Mutational analysis of a nanobody against a RanBP2-type domain-containing protein from fabids

Target sequence: MSSRITDDNHWSCEQCTYANVRSATACQMCIRVFTREGNDLVATQKISLAEALSGCTVNLTTLDGRNLTIIVNNVVHPEYEEVVPREGMPLPKDPTKKGNLRIKFNIKFPPRLNADQKSGLKKVLAA

Starting nanobody, numbered sequentially along the chain: QVQLVESGGGLVQAGGSLRLSCAASGFTIDYGLIRWYRQAPGKEREWVAAIIPSIDFTYYADSVKGRFTISRDNAKNTVYLQMNSLKPEDTAVYYCNVEIYYEYGPPEQYWGQGTQVTVSA

Co-folded model of the target and the binder:
């Protein structure tokens, strides 16, 4: 198994070490797939802390190919979900009804802040 | 590079069947959202069917429910569209599309070149 991960037809992802086929232009393990929770579809969007605090935009395509742009103006806390009604999966017992598309957020915190940055944040976020 | 190649189109009489194939390279179909679209002359492209292989989910436009079946073969990295009980209004160029969701950045979509399906009365 391991001896085939690094042959001439593969490259290793710098983030997750997954061996990708040579023709891949992006790491296939880092691709996010939908997950499901009941009849809801769940997608996860990675955002920066600045985006979580100041707003972000989510662009997605519904199951039936419609383009949606969702502007999130709320502060995105760790459990925040943006809910897109009736864009999930049809209910088994009543196909005219659908679950939701739920968008979860992974917030990337900066690894370091210098003294000026810390001081500025205390001023902006204090009462 | 992500590529999609459709095949299996042709001329068929009404009531007949065809099976379209979408052969994928540059990604594993388990990690995508794969859709079939079609475009008739003078009309807008319309969605036909979708499959999310990772959760074994399929979804169909009302106009094709019960007649068309989307499926996959992971060993061949290929998605299929089985079209039964074909009607003249099914005449179109059929396109395979994949939407790939990355951990970083927006989703990306890739399209095949299309395959012609013609259904005669």
């Amino acid at each position: 198994m391991s001896s085939r991960i690094t042959d001439d037809n593969h490259w290793s992802c710098e983030q997750c070490t997954y061996a990708n086929v040579r023709s891949a232009t992006a790491c296939q393990m880092c691709i996010r797939v939908f997950t499901r929770e009941g009849n809801d579809l769940v997608a996860t969007q990675k955002i920066s802390l600045a985006e979580a605090l100041s707003g972000c935009t989510v662009n997605l395509t519904t199951l039936d190919g419609r383009n949606l742009t969702i502007i999130v103006n709320n502060v995105v806390h760790p459990e925040y979900e943006e809910v897109v009604p009736r864009e999930g999966m049809p209910l088994p017992k009543d196909p005219t009804k659908k679950g939701n598309l739920r968008i979860k957020f992974n917030i990337k915190f900066p690894p370091r802040l210098n003294a000026d940055q810390k001081s500025g944040l205390k001023k902006v976020l204090a009462a | 590079q992500v590529q999609l190649v459709e095949s299996g189109g042709g001329l068929v009489q009404a009531g007949g069947s065809l099976r379209l194939s979408c052969a994928a390279s540059g990604f594993t179909i388990d990690y995508g959202l794969i859709r079939w679209y079609r475009q008739a002359p003078g009309k807008e492209r319309e969605w036909v069917a979708a499959i999310i292989p990772s959760i074994d989910f399929t979804y169909y436009a009302d106009s094709v429910k019960g007649r068309f079946t989307i499926s996959r073969d992971n060993a061949k990295n290929t998605v299929y569209l089985q079209m039964n009980s074909l009607k003249p209004e099914d005449t179109a160029v059929y396109y395979c599309n994949v939407e790939i969701y990355y951990e970083y950045g927006p989703p990306e979509q890739y399209w095949g070149q299309g395959t012609q399906v013609t259904v005669s009365a």

All structures and binding outcomes here are computed predictions, not measurements.

1. Introduced into the starting nanobody, the first parent, L33W and F57I produce a large loss in predicted binding. In the parent, Leu33 (CDR1) lies against target Phe34, and Phe57 (CDR2) against target Leu63, Met89 and Pro90. The mutant cannot be placed reliably, so crowding at 33 and reduced coverage at 57 are only possible causes.

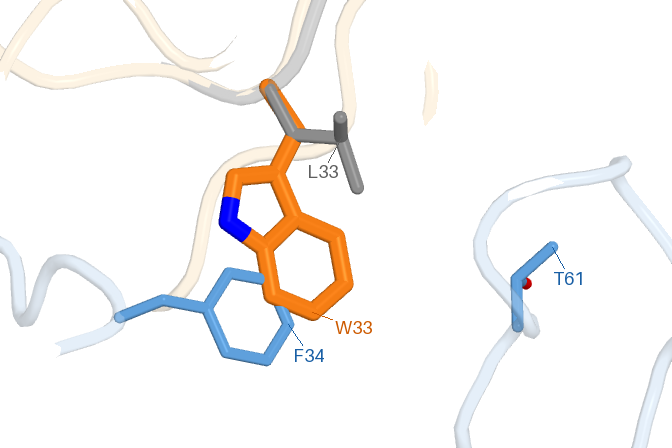
L33W on the parent's pose near target Phe34 and Thr61, with the old side chain gray, the new one orange and target residues blue. Throughout, dashed lines are the polar contacts of just the one model drawn; the text follows the consensus of the predictions, so the two can differ.

2. The predicted consequence of R35N with I55F is greatly weakened binding. The parent's Arg35 (CDR1) hydrogen-bonds to the backbone of target Thr61, Thr62 and Leu63, while Ile55 (CDR2) rests on target Thr35 and Arg36. Asparagine may be too short for that backbone, but the mutant's pose is uncertain and the effects are inseparable.

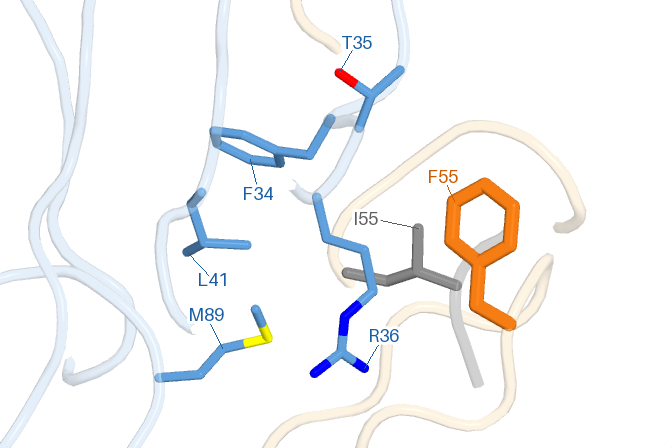
I55F on the parent's pose, near target Phe34, Thr35 and Arg36.

3. The L33M, Y102K mutant is predicted to bind much more tightly than the parent. Met33 retains target Phe34 and also reaches Leu63. In CDR3, Tyr102 grazes target Ile31, whereas Lys102 grazes Gln28. Binder Phe27 gains contact with target Ile31, and binder Tyr101 with target Cys30 and Lys46. Neither mutation can be credited alone. This mutant becomes the parent.

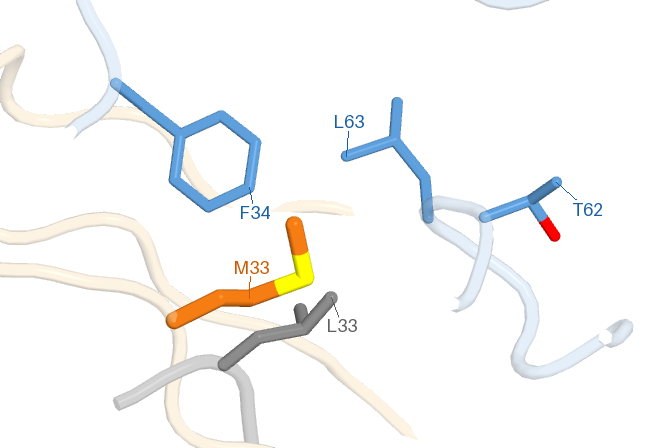
L33M with target Phe34, Thr62 and Leu63.

4. Relative to the parent, F57R and Y59L make the predicted interaction much weaker. Phe57 and Tyr59 (CDR2) both cover target Leu63 and Pro90, and Tyr59 hydrogen-bonds to target Lys98. No dependable pose emerges, though replacing both rings, one with a charged group, plausibly suits this nonpolar patch poorly.

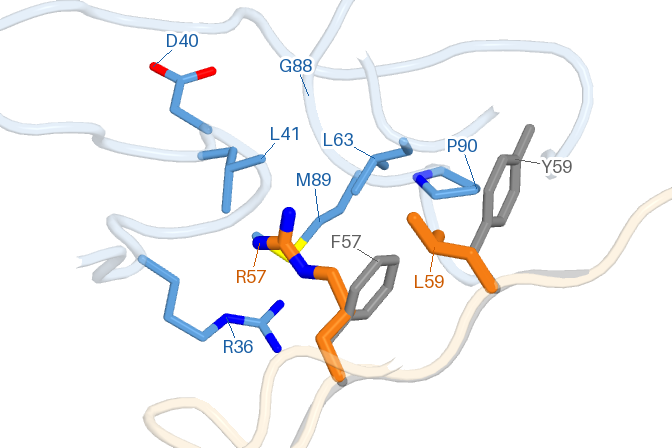
F57R and Y59L on the parent's pose, near target Leu63, Met89 and Pro90.

5. For A50Y with I55W, the binding prediction is greatly weakened relative to the parent. Ala50 (CDR2) only brushes target Leu63, and Ile55 meets target Thr35 and Arg36. Either large ring could crowd the interface, but the mutant's placement is too uncertain to tell.

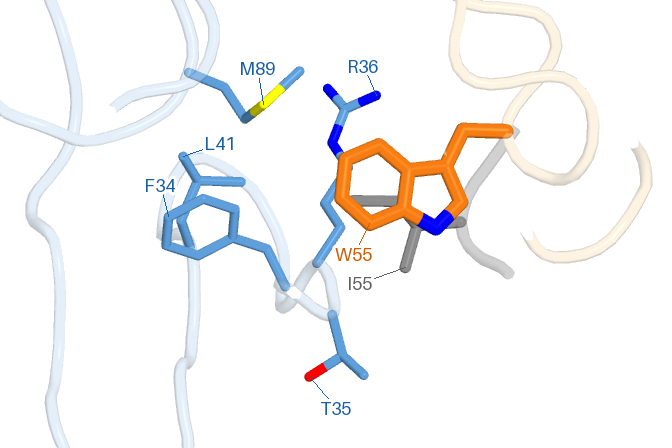
I55W with target Phe34, Thr35 and Arg36.

6. Introduced into the parent, Y101K produces a loss in predicted binding. Tyr101 (CDR3) lies along target Gln45 and Lys46 and hydrogen-bonds to them and to the Cys30 backbone. Lys101 instead runs across target Ile31, Arg32 and Val33, bonding to the Cys30 and Thr44 backbone. The pose shifts, and binder Phe27, Ile52 and Ser54 lose contacts, which may outweigh the gains in this Met33 background.

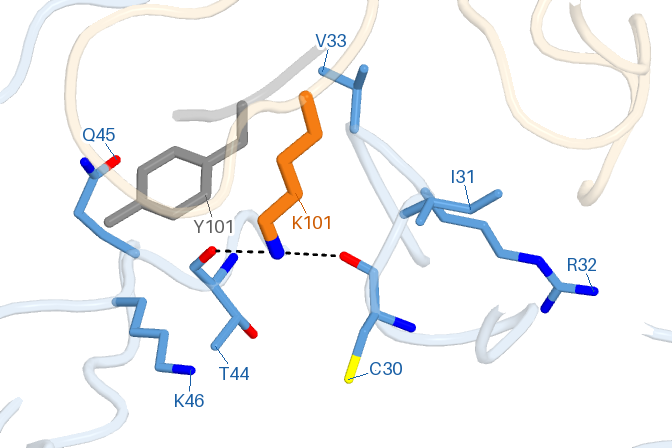
Y101K with target Cys30 to Val33 and Thr44 to Lys46.

7. The predicted consequence of M33L with Y101K is strengthened binding. Leu33 touches target Val33 and Phe34, where Met33 touches Phe34 and Leu63. Lys101 again leaves target Gln45 and Lys46 for Ile31 to Val33 and the Thr44 backbone. The pose shifts, and binder Glu99 also meets target Val33. Only position 33 distinguishes this mutant from the previous one, so leucine suits the Lys101 background better, perhaps through its contact with target Val33. Both mutations are carried forward.

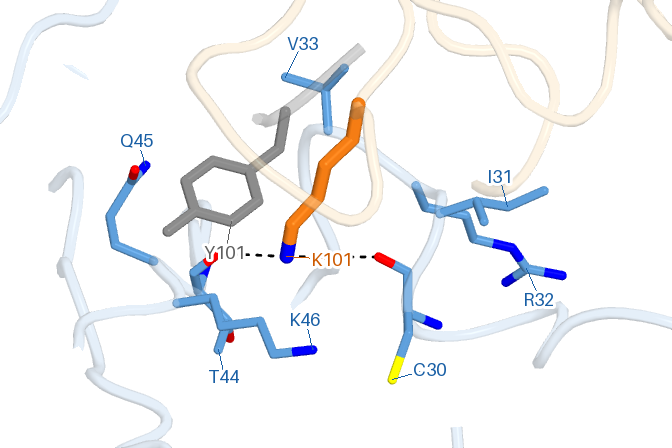
Y101K with target Ile31, Arg32, Val33 and Thr44.

8. The I52M mutant is predicted to bind about as tightly as the parent. Ile52 (CDR2) contacts target Phe34, whereas Met52 contacts Leu63. Exchanging one hydrophobic partner for another appears to be an even trade, and Ile52 is retained.

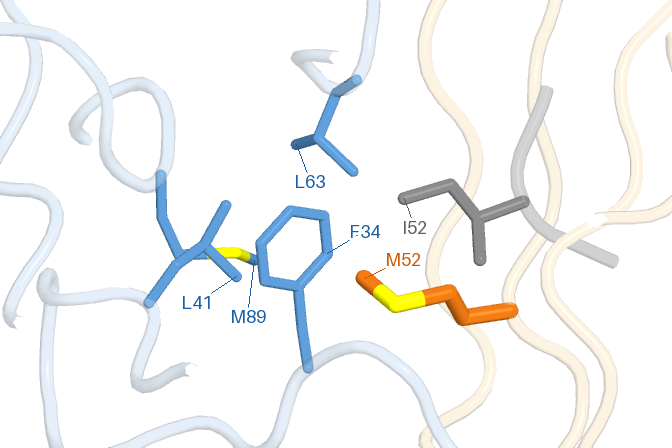
I52M with target Phe34, Leu41, Leu63 and Met89.

9. Relative to the parent, E99Q makes the predicted interaction much weaker. Glu99 (CDR3) and Gln99 both sit against target Val33, and the mutant even gains a salt bridge between binder Asp30 and target Arg32. The mutation removes a negative charge with little change in shape, but the contacts do not explain the loss.

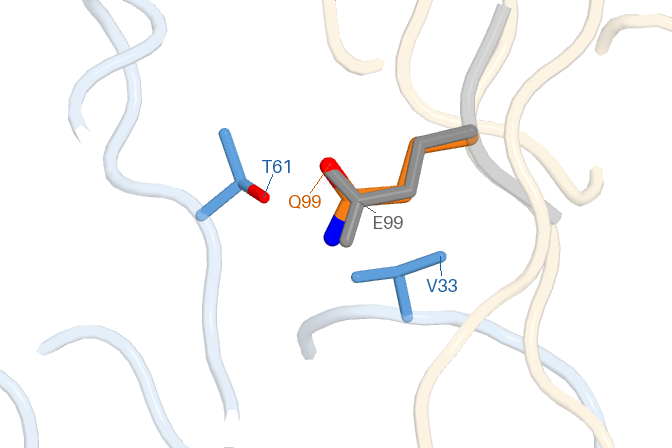
E99Q with target Val33 and Thr61.

10. For R35Y with Y59V, the binding prediction is greatly weakened relative to the parent. The mutations remove the side chains that hydrogen-bond to the target's Thr62 and Leu63 backbone and to its Lys98, respectively. Either change could be responsible, and the mutant has no trustworthy pose.

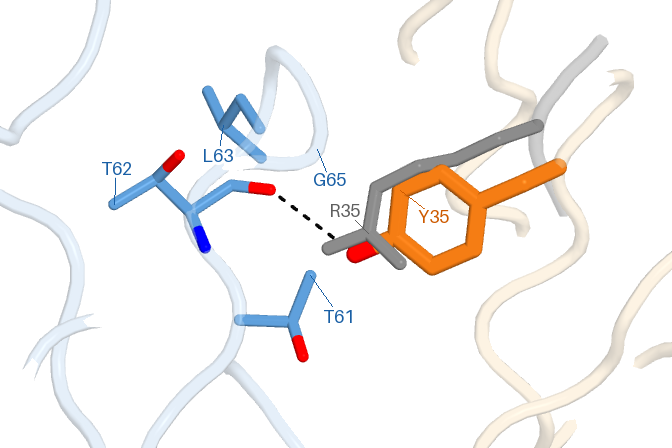
R35Y with target Thr61, Thr62, Leu63 and Gly65.

11. Introduced into the parent, Y59F produces a large loss in predicted binding. Phe59 keeps contact with target Leu63 but loses Pro90 and the hydrogen bond to Lys98. Since only a hydroxyl is removed, that group probably both supplies a polar link and positions the ring.

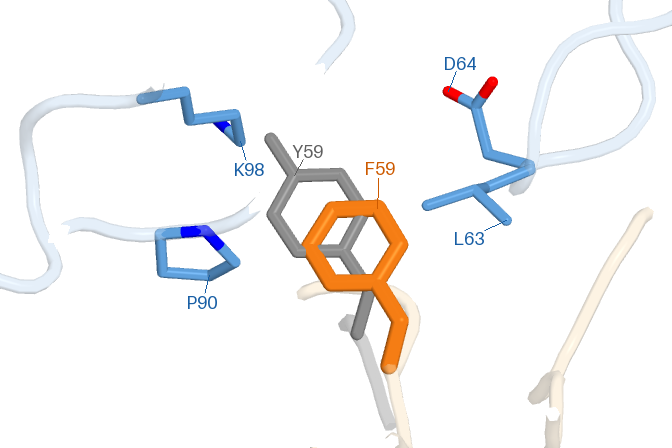
Y59F with target Leu63, Asp64, Pro90 and Lys98.

12. The predicted consequence of R35L is weakened binding. Like Arg35, Leu35 touches target Thr61, but its side chain cannot hydrogen-bond to the Thr62 and Leu63 backbone. Despite new backbone bonds elsewhere, binder Leu33 leaves target Phe34, and binder Glu103 loses its salt bridge to target Lys46. The site appears to favor a long hydrogen-bond donor.

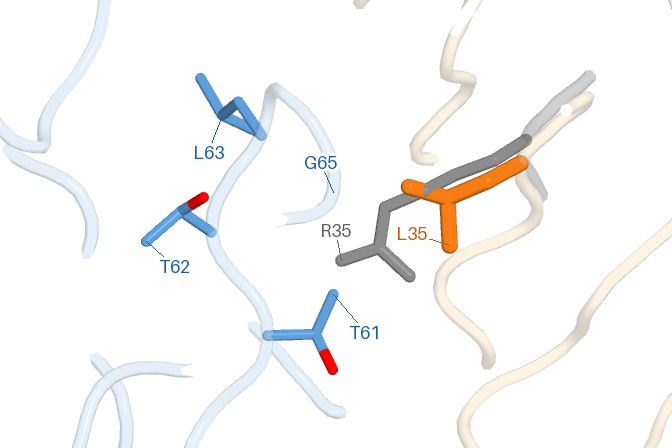
R35L with target Thr61, Thr62, Leu63 and Gly65.

13. The E99F mutant is predicted to bind more loosely than the parent. Phe99 adds target Leu60 and Thr61 to the Val33 contact. However, binder Arg35, Gln109 and Glu103 lose polar bonds to target Leu63, Thr61 and Lys46, respectively. Added packing apparently fails to compensate. As glutamine also fares poorly, the charge at 99 may matter.

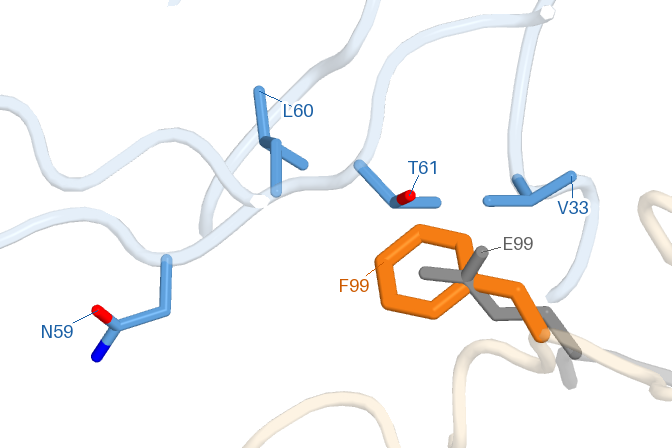
E99F with target Val33, Asn59, Leu60 and Thr61.

14. Relative to the parent, F57W makes the predicted interaction much weaker. Trp57 meets the same target residues as Phe57, namely Leu63, Met89 and Pro90, but binder Tyr59 moves off target Leu63 and Pro90 toward Asp64. The larger ring seems to displace its neighbor from their shared patch.

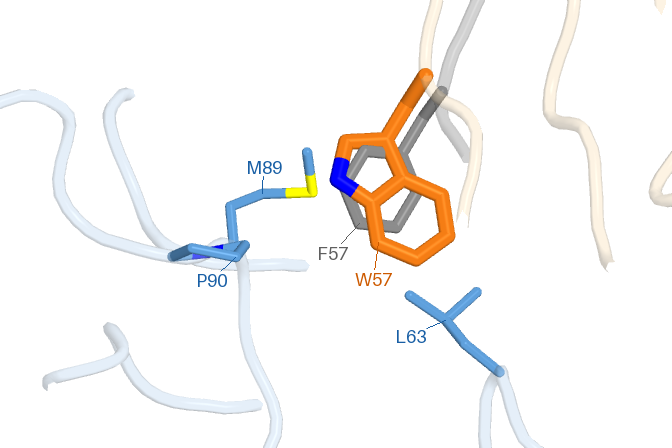
F57W with target Leu63, Met89 and Pro90.

15. For K101E with E103S, the binding prediction is greatly weakened relative to the parent. Glu101 keeps only target Arg32, giving up Lys101's contacts with Ile31, Val33 and the Thr44 backbone. Ser103 (CDR3) merely skims the target, forfeiting Glu103's salt bridge to Lys46. Both losses plausibly contribute, in unknown proportion.

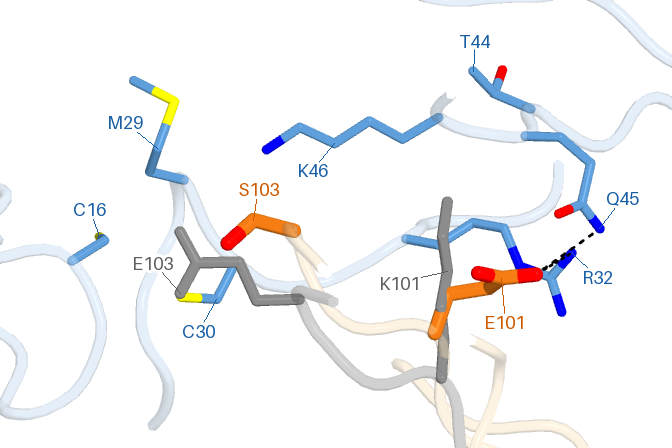
K101E and E103S with target Cys30, Arg32, Thr44 and Lys46.

16. Introduced into the parent, L33F and F57W produce a large loss in predicted binding. They enlarge the side chains facing target Val33 and Phe34 and the patch around Pro90, respectively, and the mutant cannot be positioned with confidence. F57W alone is already strongly unfavorable, so the effect of L33F is unresolved.

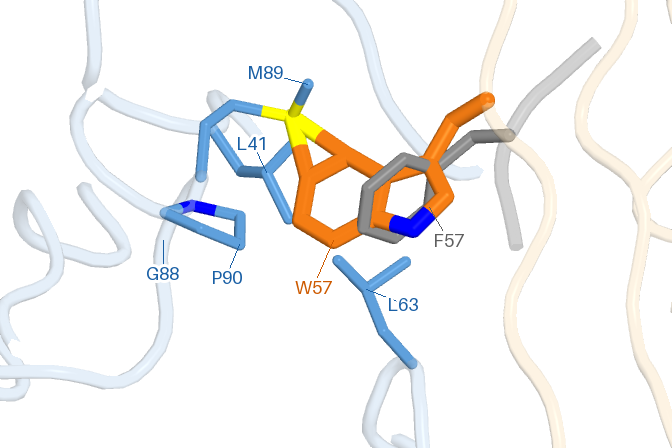
F57W with target Leu63, Met89 and Pro90.

17. The predicted consequence of Y31S is strengthened binding. Tyr31 (CDR1) rests against target Gln28 and Ile31. Ser31 keeps these contacts and adds hydrogen bonds to the target's Gln28 backbone and Arg32. Binder Thr28 now meets target Gln28, and binder Asp30 forms a salt bridge with target Arg32. The small polar side chain probably lets CDR1 approach more closely. This mutation is retained.

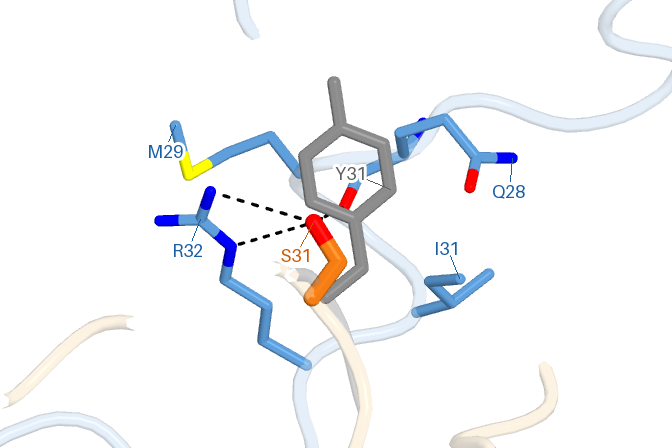
Y31S with the parent laid onto the new pose, near target Gln28, Ile31 and Arg32.

The best design overall carries Y31S, Y101K and Y102K, with position 33 returned to leucine. Its interface is modelled with confidence, and its predicted binding is much stronger than that of the starting nanobody.

Final sequence: QVQLVESGGGLVQAGGSLRLSCAASGFTIDSGLIRWYRQAPGKEREWVAAIIPSIDFTYYADSVKGRFTISRDNAKNTVYLQMNSLKPEDTAVYYCNVEIKKEYGPPEQYWGQGTQVTVSA

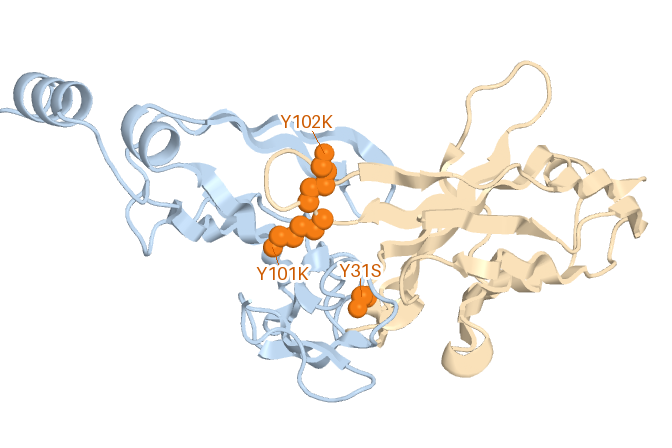
The final complex, with the target pale blue, the binder pale orange and side chains differing from the start as orange spheres.

Along target Gln28 to Phe34, the predictions favor a small hydrogen-bonding residue at binder position 31, and leucine at 33 paired with lysine at 101. That lysine lies across target Ile31 to Val33 and bonds to the Thr44 backbone. Beside target Val33, binder Glu99 is preferred to glutamine or phenylalanine for reasons that remain unclear. Binder Glu103 complements target Lys46, although neither its contribution nor that of binder Lys102 is isolated.

Around target Leu63, the predictions favor binder Arg35 as a donor to the backbone, Phe57 as a ring that leaves its neighbor room, and Tyr59 with its hydroxyl toward target Lys98. Binder position 52 accepts isoleucine or methionine. The changes to avoid are tryptophan at 57 and removal of the polar groups at 35 and 59 or the charge at 99. Aromatic replacements at 33, 50 and 55 also warrant caution, though they appear only in double mutants.